# Editing an antibody Fv against a sigma-70 region 4 protein

The target is an RNA polymerase sigma-70 region 4 domain-containing protein from Catenulispora.

Target sequence: MTERGAFREKFDALDAAMRATLVFRYREGLPLAHVAQLVEADVERLGPRIERALAGLGCGEEALRQRLDELRDDPGLSSFALITVVRAERRRRRFRLGGLVWRRA

Starting Fv, numbered sequentially along each chain: VH: QVQLVQSGAEVKKPGASVKVSCKASGYTFEVVIDEWVRQAPRQGLEWMGEIIHILGSTRLNQKFKDRVTMTRDTSTSTVYMELSSLRSEDTAVYYCARSIPRYGMQYWGQGTLVTVSS VL: DIVMTQTPLSLSVTPGQPASISCRSSQSLLDSSGNTELYWYLHKPGQPPQLLIYEVSKRFSGVPDRFSGSGSGTDFTLKISRVEAEDVGVYYCMQQQFRTNTFGGGTKVEIK

Computed backbone of the complex, before any changes:
């Protein structure tokens, strides 16, 4: 397995919100507060989660940015594709909560 | 070269709304942030809010969040800022700016004077 | 909202002499990733504002090296090592660390 393949496997194992977080923060350079808004996360908790993700990937911030830049042409890692997956996961979670609310009514 | 061209000057009555447009041309990045900044007479710069053009997500200055709406049309590379319930203190030059994430507001429109008078 | 306080409100500088502008934030601008989103803009008469410095100390493309930014936490400084006639205008710091981005009140720089 190539070094790029090993990175990609670990990156793909992250949840959708964290994958989007890393791409928006490091590839696109968005401010952390805006990234938190996009992925519907608490900004105060996002930093520690990023640190854990970086440790799991085995790379620092600059290396991550370079590796994500190399993947810029991947259609599944476009900014639009990433936010679409995050929004779909949020819709599914709201549907589950809505079902619980219907039971109470 | 990125250029931002804003709609022309407006004169409004108190209580009305104004919608200022900002059209971008030239090379653009995949993700850009379009910002709105105003300057009232004899005042400093005031950030009003921003929109991530391709995604439509906004961050708004809390001072204005109930009165300002920011939208965009990706097919024409145009952003809009609408300010409602206008007051005389909203008289200002309104600038759009395009920020490349990380680097700040690099490209600025020419400004749009909005005058609110009774 | 975070208040950004600039001092002095104005400077009158002899050409070729240094200038120093202070910007103080009401809260630390260090984010949970260890980054600081502090910017400096120049608003020259008759022109839109222009970016000078991003991320505290990084000069934007084309900005002369006589401009330098520094600071951390709550205290930040813009220095102009030798003021030139083209540097006249109002200088603003700006932060984008929190829910609302805020500018400082501005520092007017003039040539005496």
């Amino acid at each position: 397995m190539t070094e790029r393949g090993a990175f990609r496997e670990k990156f793909d194992a992250l949840d959708a919100a964290m994958r989007a977080t890393l791409v928006f923060r490091y590839r696109e350079g968005l401010p952390l507060a805006h990234v938190a808004q996009l992925v519907e996360a608490d900004v105060e908790r996002l930093g520690p989660r990023i640190e854990r993700a970086l440790a799991g990937l085995g790379c620092g911030e600059e290396a991550l940015r370079q590796r994500l830049d190399e993947l810029r042409d991947d259609p599944g890692l476009s900014s639009f594709a990433l936010i679409t997956v995050v929004r779909a996961e949020r819709r599914r979670r709201r549907f589950r909560l809505g079902g619980l609310v219907w039971r109470r009514a | 070269q990125v250029q931002l061209v804003q709609s022309g000057a407006e004169v409004k009555k108190p209580g009305a709304s104004v919608k200022v447009s900002c059209k971008a041309s030239g090379y653009t990045f995949e993700v850009v942030i379009d910002e709105w900044v105003r300057q009232a007479p004899r005042q400093g710069l005031e950030w009003m809010g921003e929109i991530i053009h391709i995604l439509g997500s906004t961050r708004l200055n809390q001072k204005f969040k109930d009165r300002v709406t920011m939208t965009r049309d990706t097919s024409t590379s145009t952003v809009y800022m609408e300010l409602s319930s206008l007051r005389s203190e909203d008289t200002a030059v309104y600038y759009c700016a395009r920020s490349i994430p990380r680097y700040g507001m690099q490209y600025w429109g020419q400004g749009t004077l909005v005058t609110v008078s009774s | 909202d975070i208040v950004m306080t600039q001092t002095p409100l104005s400077l009158s500088v002899t050409p070729g002499q240094p200038a120093s502008i202070s910007c103080r934030s009401s809260q630390s601008l260090l984010d949970s990733s260890g980054n600081t989103e502090l910017y400096w803009y120049l608003h020259k008469p008759g022109q839109p504002p222009q970016l000078l410095i991003y991320e505290v100390s990084k000069r934007f493309s084309g900005v002369p090296d006589r401009f330098s930014g520094s600071g951390s936490g709550t205290d930040f400084t813009l220095k102009i090592s030798r003021v030139e006639a083209e540097d006249v205008g109002v200088y603003y710091c700006m932060q984008q660390q929190f829910r609302t981005n805020t500018f400082g009140g501005g520092t007017k720089v003039e040539i005496k």

Every structure and every verdict on binding here is computed, not measured.

## Heavy R102Q and light S32Q

We begin by putting glutamine in place of an arginine in CDR-H3 and a serine in CDR-L1. The starting design has no reliable pose, so we cannot say what either touches. Predicted binding is weaker, with no trustworthy contacts to explain why. The start remains the current lead.

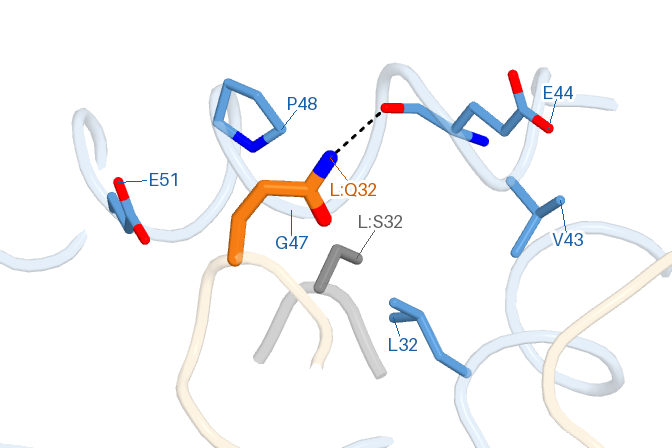
Light S32Q near target L32, V43, E44 and G47, with the old side chain gray, the new one orange and target residues blue. The close-ups each come from a single predicted structure, whose polar contacts are dashed; a bond that most other predictions lack is treated as absent in the text.

## Light S33E

Next, a CDR-L1 serine with unknown partners becomes a longer, negatively charged glutamate. This variant is inferior by the score. Its placement is also uncertain, and we keep the serine.

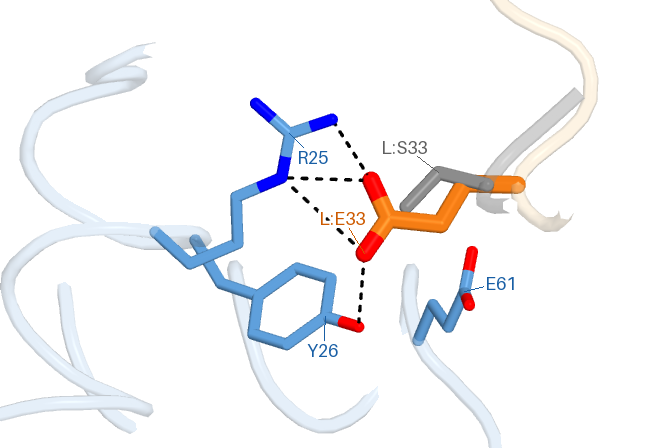
Light S33E near target R25, Y26 and E61, with the old binder laid onto the new pose.

## Heavy R102K and light F98S

Here lysine keeps the positive charge in CDR-H3, while serine replaces an aromatic ring in CDR-L3. The pair is predicted to weaken binding. With no dependable pose before or after, we drop both without blaming either.

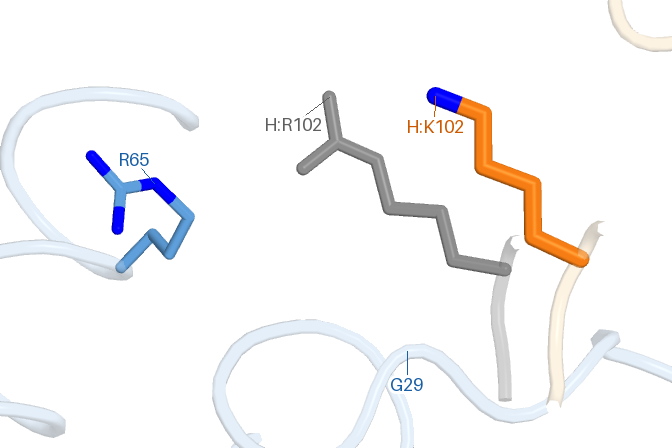
Heavy R102K near target G29 and R65.

## Heavy I52L, heavy T58S and light Q97W

Two conservative CDR-H2 edits accompany a bulky tryptophan in CDR-L3, all where the original contacts are unknown. Predicted binding is weaker. The model still offers no firm placement to interpret, and the start stays in front.

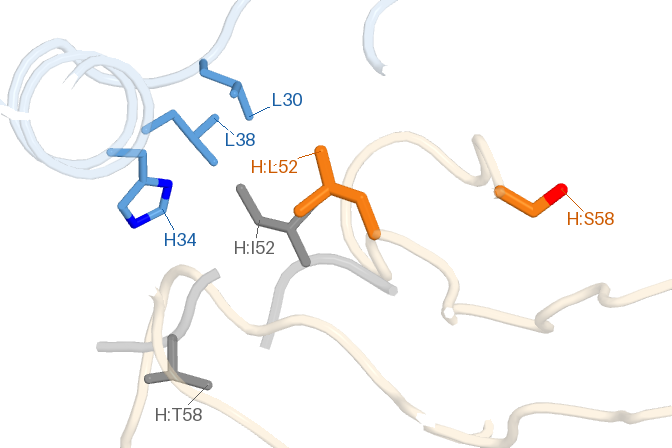
Heavy I52L and T58S near target L30, H34 and L38.

## Light S33A

We return to light S33 in CDR-L1 and simply remove its hydroxyl. The variant is far superior by the score and becomes the current lead.

Now there is a credible pose, in which the alanine grazes target L32 and G47. Since alanine beats serine and glutamate trails it, this spot probably suits a small, nonpolar group. Such faint contacts do not fully explain so large a gain.

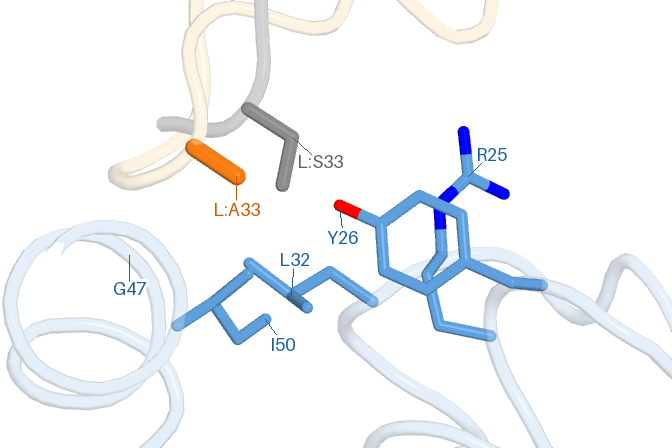
Light S33A near target R25, L32 and G47.

## Heavy G104L and light Q97Y

Leucine replaces a CDR-H3 glycine with no consistent target contact, and tyrosine replaces a CDR-L3 glutamine that brushes target A33. The modelled interface improves, and we carry both forward.

The leucine just reaches target P31 and H34, while the tyrosine has no regular partner here. Light Q96 now rests against target A33 and light F98 against target E44, although heavy R102 loses a backbone hydrogen bond with target G29. Snugger packing may be the reason, but we cannot divide the credit.

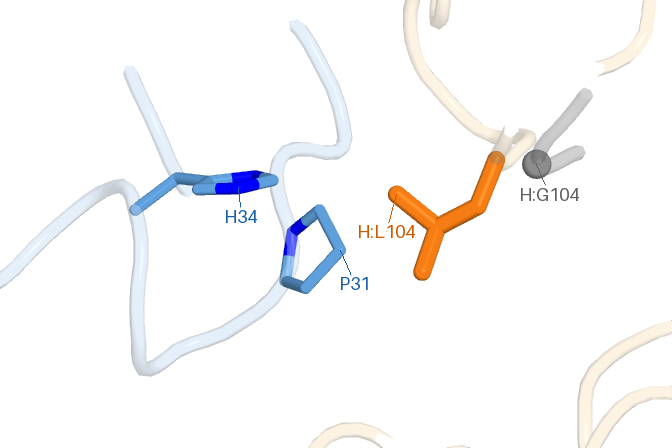
Heavy G104L near target P31 and H34.

## Light Q96S

This edit shortens the CDR-L3 glutamine that lies against target A33 and hydrogen bonds to target H34. Predicted binding is essentially unchanged, so the current lead stands.

Serine only skims target P31, A33 and H34. Elsewhere, heavy R59 gains a hydrogen bond to target H34 and heavy E30 a salt bridge with target R27, which may compensate.

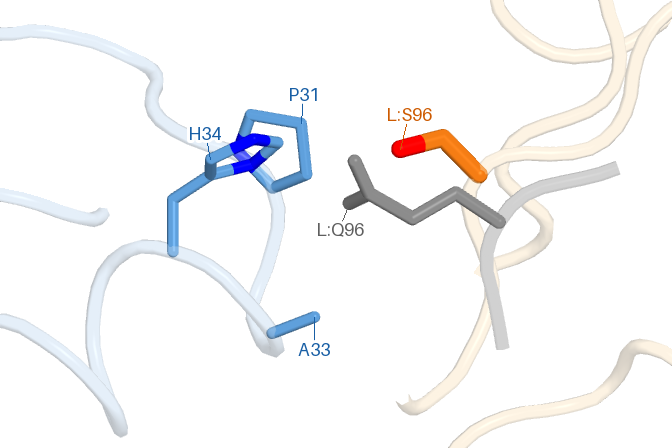
Light Q96S near target P31, A33 and H34.

## Heavy E50H, L55V and T58H

All three positions lie in CDR-H2. Heavy E50 hydrogen bonds to target H34, heavy L55 packs against target L38 and R87, and heavy T58 grazes target Q37. The combination is predicted to destabilize the complex severely, and we discard it.

No reliable pose survives. Losing the carboxylate partner of target H34 or shortening the leucine could be responsible, but no edit is isolated.

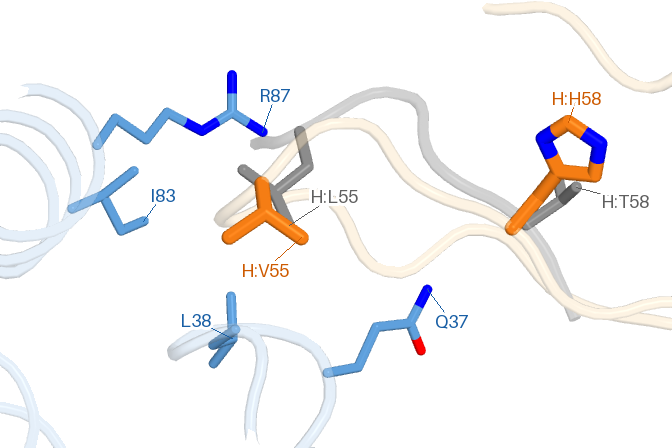
Heavy L55V and T58H near target Q37, L38, I83 and R87, with the variant laid onto the earlier design's pose.

## Light N35G

Glycine replaces a CDR-L1 asparagine in marginal contact with target R25. The variant is level by the score, and we keep asparagine. Glycine makes no lasting contact, which suggests that the original touch contributes little in this design.

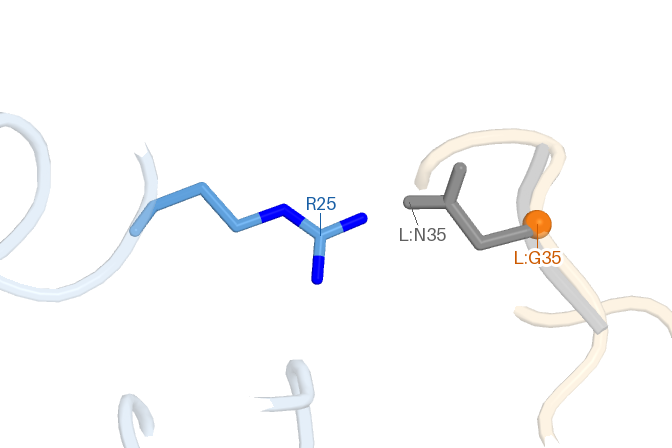
Light N35G near target R25.

## Heavy I54T and light Q96S

Heavy I54, in CDR-H2, sits against the hydrophobic target residues F80 and I83. It becomes a smaller, polar threonine, while light Q96, the partner of target A33 and H34, again becomes serine. Predicted binding holds about steady, and neither edit is adopted.

Threonine loses the hydrophobic contacts, and serine touches only lightly. However, heavy V31 and I33 settle against target E28 and L30, and heavy E30 forms a salt bridge with target R27. CDR-H1 may be making up the difference.

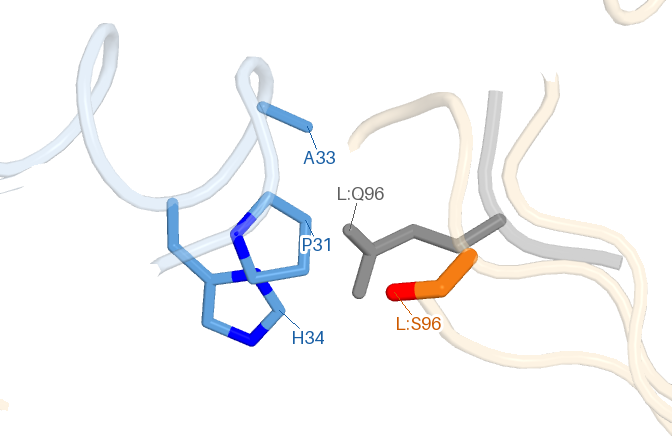
Light Q96S near target P31, A33 and H34.

## Heavy I52Q, heavy L55H and light S32T

Two hydrophobic CDR-H2 residues turn polar: heavy I52, which contacts target Q37 and L38, and heavy L55, which contacts target L38 and R87. A methyl is added to light S32, which hydrogen bonds to the backbone of target V43 and G47 and leans on target E44. The modelled interface deteriorates, so we keep the current lead.

Both new heavy residues retain their packing partners, and the histidine adds a hydrogen bond to the backbone of target L38. The threonine keeps only the bond to target G47. That loss could be the cost, as could burying polar groups against a leucine.

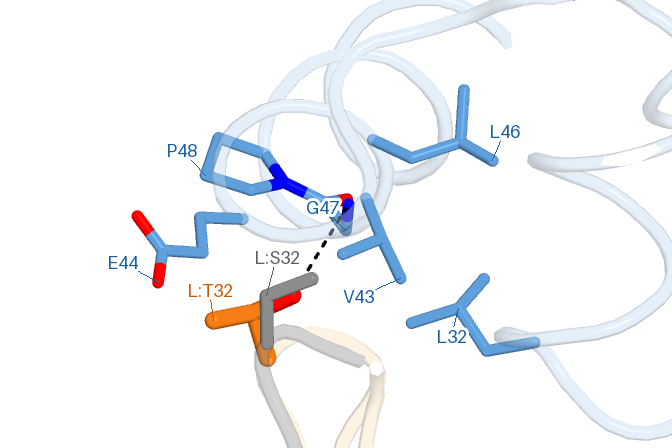
Light S32T near target V43, E44 and G47.

## Heavy E30Q

This edit neutralizes a CDR-H1 glutamate that packs against and hydrogen bonds to target S79, close to the like charge of target E28. Predicted binding hardly moves, and glutamate stays.

Glutamine hydrogen bonds to the backbone of target S79 and F80. Hydrogen bonding seems to matter more here than charge.

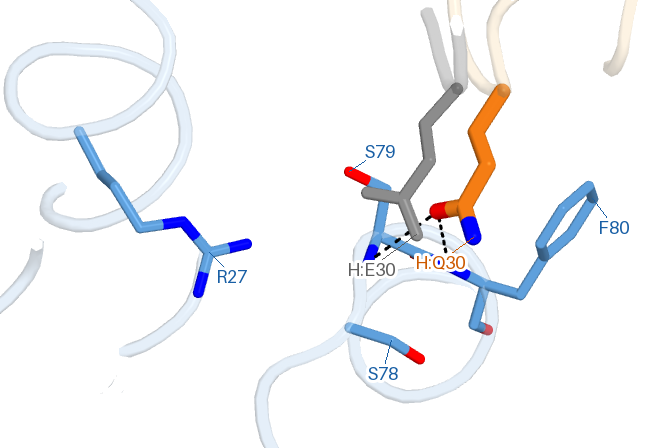
Heavy E30Q near target R27, S78, S79 and F80.

## Heavy T58I, light Q96S and light F98S

Isoleucine replaces the CDR-H2 threonine that brushes target Q37. In CDR-L3, serines replace light Q96, which contacts target A33 and H34, and light F98, which lies on target V43 and E44. Together they are predicted to strengthen binding, and all three enter the current lead.

The isoleucine has no stable contact, and the serines scarcely reach the target. The gains appear elsewhere: heavy V31 meets target E28, heavy I54 meets target F24, and heavy I52 trades target Q37 for H34. Perhaps a slimmer CDR-L3 lets the heavy chain seat better. Light Q96S alone is neutral, and light F98S also appears in an inferior variant, so the credit belongs to the combination.

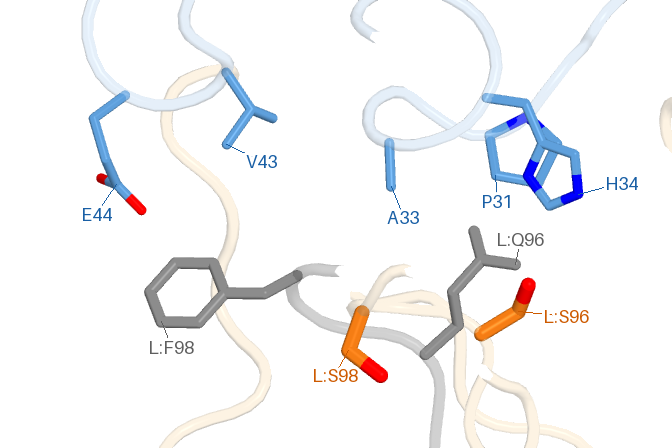
Light Q96S and F98S near target A33, H34, V43 and E44.

## Heavy I52L

This CDR-H2 isoleucine now packs against target H34 and L38, and leucine moves its branch point. The two designs are comparable by the score, so isoleucine remains.

Leucine holds on to target L38 but not H34, while heavy S57 gains a hydrogen bond to target Q37 and heavy R59 loses its packing there. Either aliphatic shape appears acceptable.

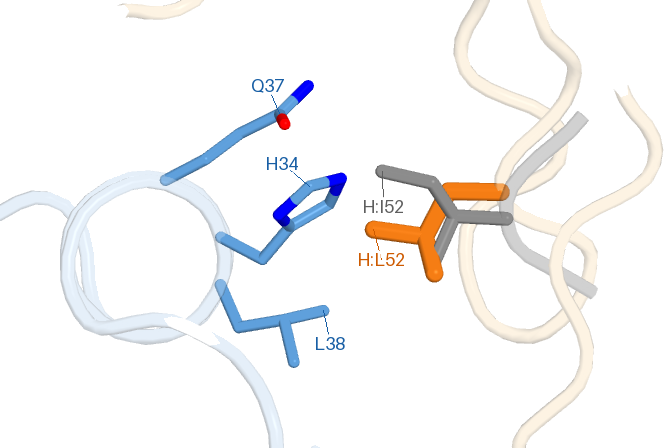
Heavy I52L near target H34, Q37 and L38.

## Light E37W

Light E37, in CDR-L1, forms a salt bridge with target R25 and rests on target P31. Changing it to tryptophan is predicted to weaken binding sharply, and we keep glutamate.

The ring packs against both target residues but cannot supply the charge. Heavy I52 also loses target H34, heavy I54 loses target I83, and light A33 loses target L32. The missing salt bridge is a likely cause, and bulk may add to it.

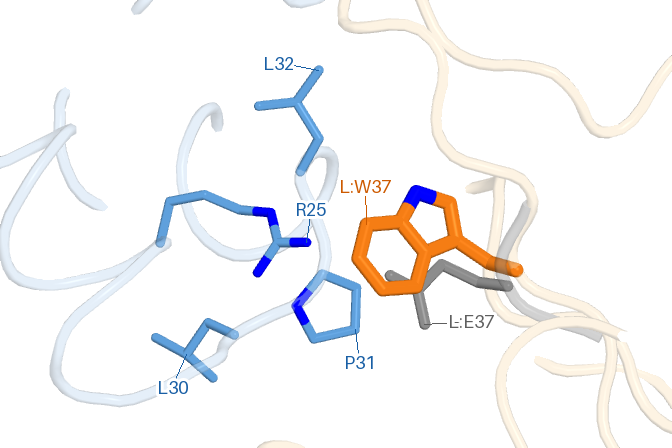
Light E37W near target R25 and P31.

## Light D31E, E37Q and F60A

In CDR-L1, we lengthen light D31, which touches target L32, and neutralize light E37, the partner of target R25. In CDR-L2, we trim light F60, which has no persistent target contact. Predicted binding is much weaker, and the current lead holds.

Light Q37 still touches target P31 but loses the salt bridge. Light E31 forms its own with target R25, yet heavy-chain packing on target F24, E28 and L38 is reduced. The charge's exact position probably matters, though the other two edits may share the blame.

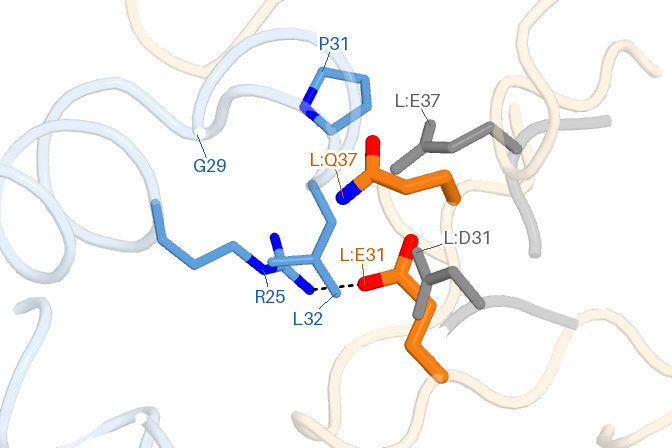
Light E37Q and D31E near target R25, P31 and L32.

## The resulting design

The best design overall carries heavy T58I and G104L with light S33A, Q96S, Q97Y and F98S. It is far superior to the start by the score, and its interface is predicted with confidence.

Final sequence: VH: QVQLVQSGAEVKKPGASVKVSCKASGYTFEVVIDEWVRQAPRQGLEWMGEIIHILGSIRLNQKFKDRVTMTRDTSTSTVYMELSSLRSEDTAVYYCARSIPRYLMQYWGQGTLVTVSS VL: DIVMTQTPLSLSVTPGQPASISCRSSQSLLDSAGNTELYWYLHKPGQPPQLLIYEVSKRFSGVPDRFSGSGSGTDFTLKISRVEAEDVGVYYCMQSYSRTNTFGGGTKVEIK

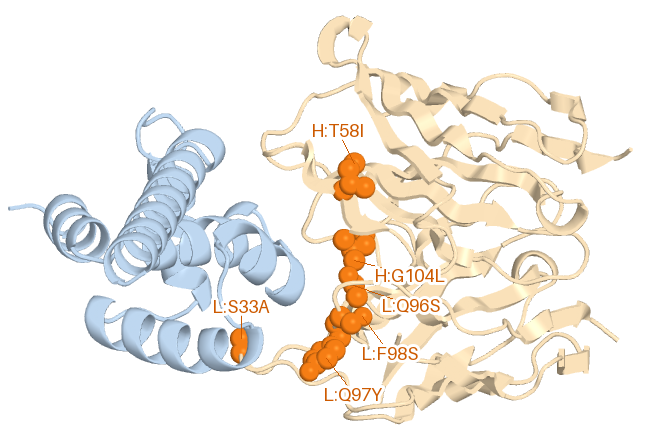
The final complex, with the target pale blue, the binder pale orange and side chains that differ from the start as orange spheres.

## What this target wants

On the light chain, the predictions favor glutamate at 37, paired with target R25, and a small, nonpolar residue at 33, beside target L32. Serine at 32 bonds to the target's backbone, and in the final model tyrosine at 97 hydrogen bonds to target E44. Serines at 96 and 98 are favored together with heavy T58I.

On the heavy chain, the favored design lays aliphatic residues at 52, 54 and 55 across target F24, L38 and I83. Heavy V31 and I33 cover target L30, and heavy L104 covers target P31. Heavy E50 hydrogen bonds to target H34, while heavy position 30 accepts glutamate or glutamine.

Above all, the predictions argue against giving up the charge at light 37. They also disfavor glutamate at light 33. Polar residues at heavy 52 and 55, histidine at heavy 50, larger residues at light 32 and replacements for heavy R102 deserve caution, although that evidence comes only from combined edits.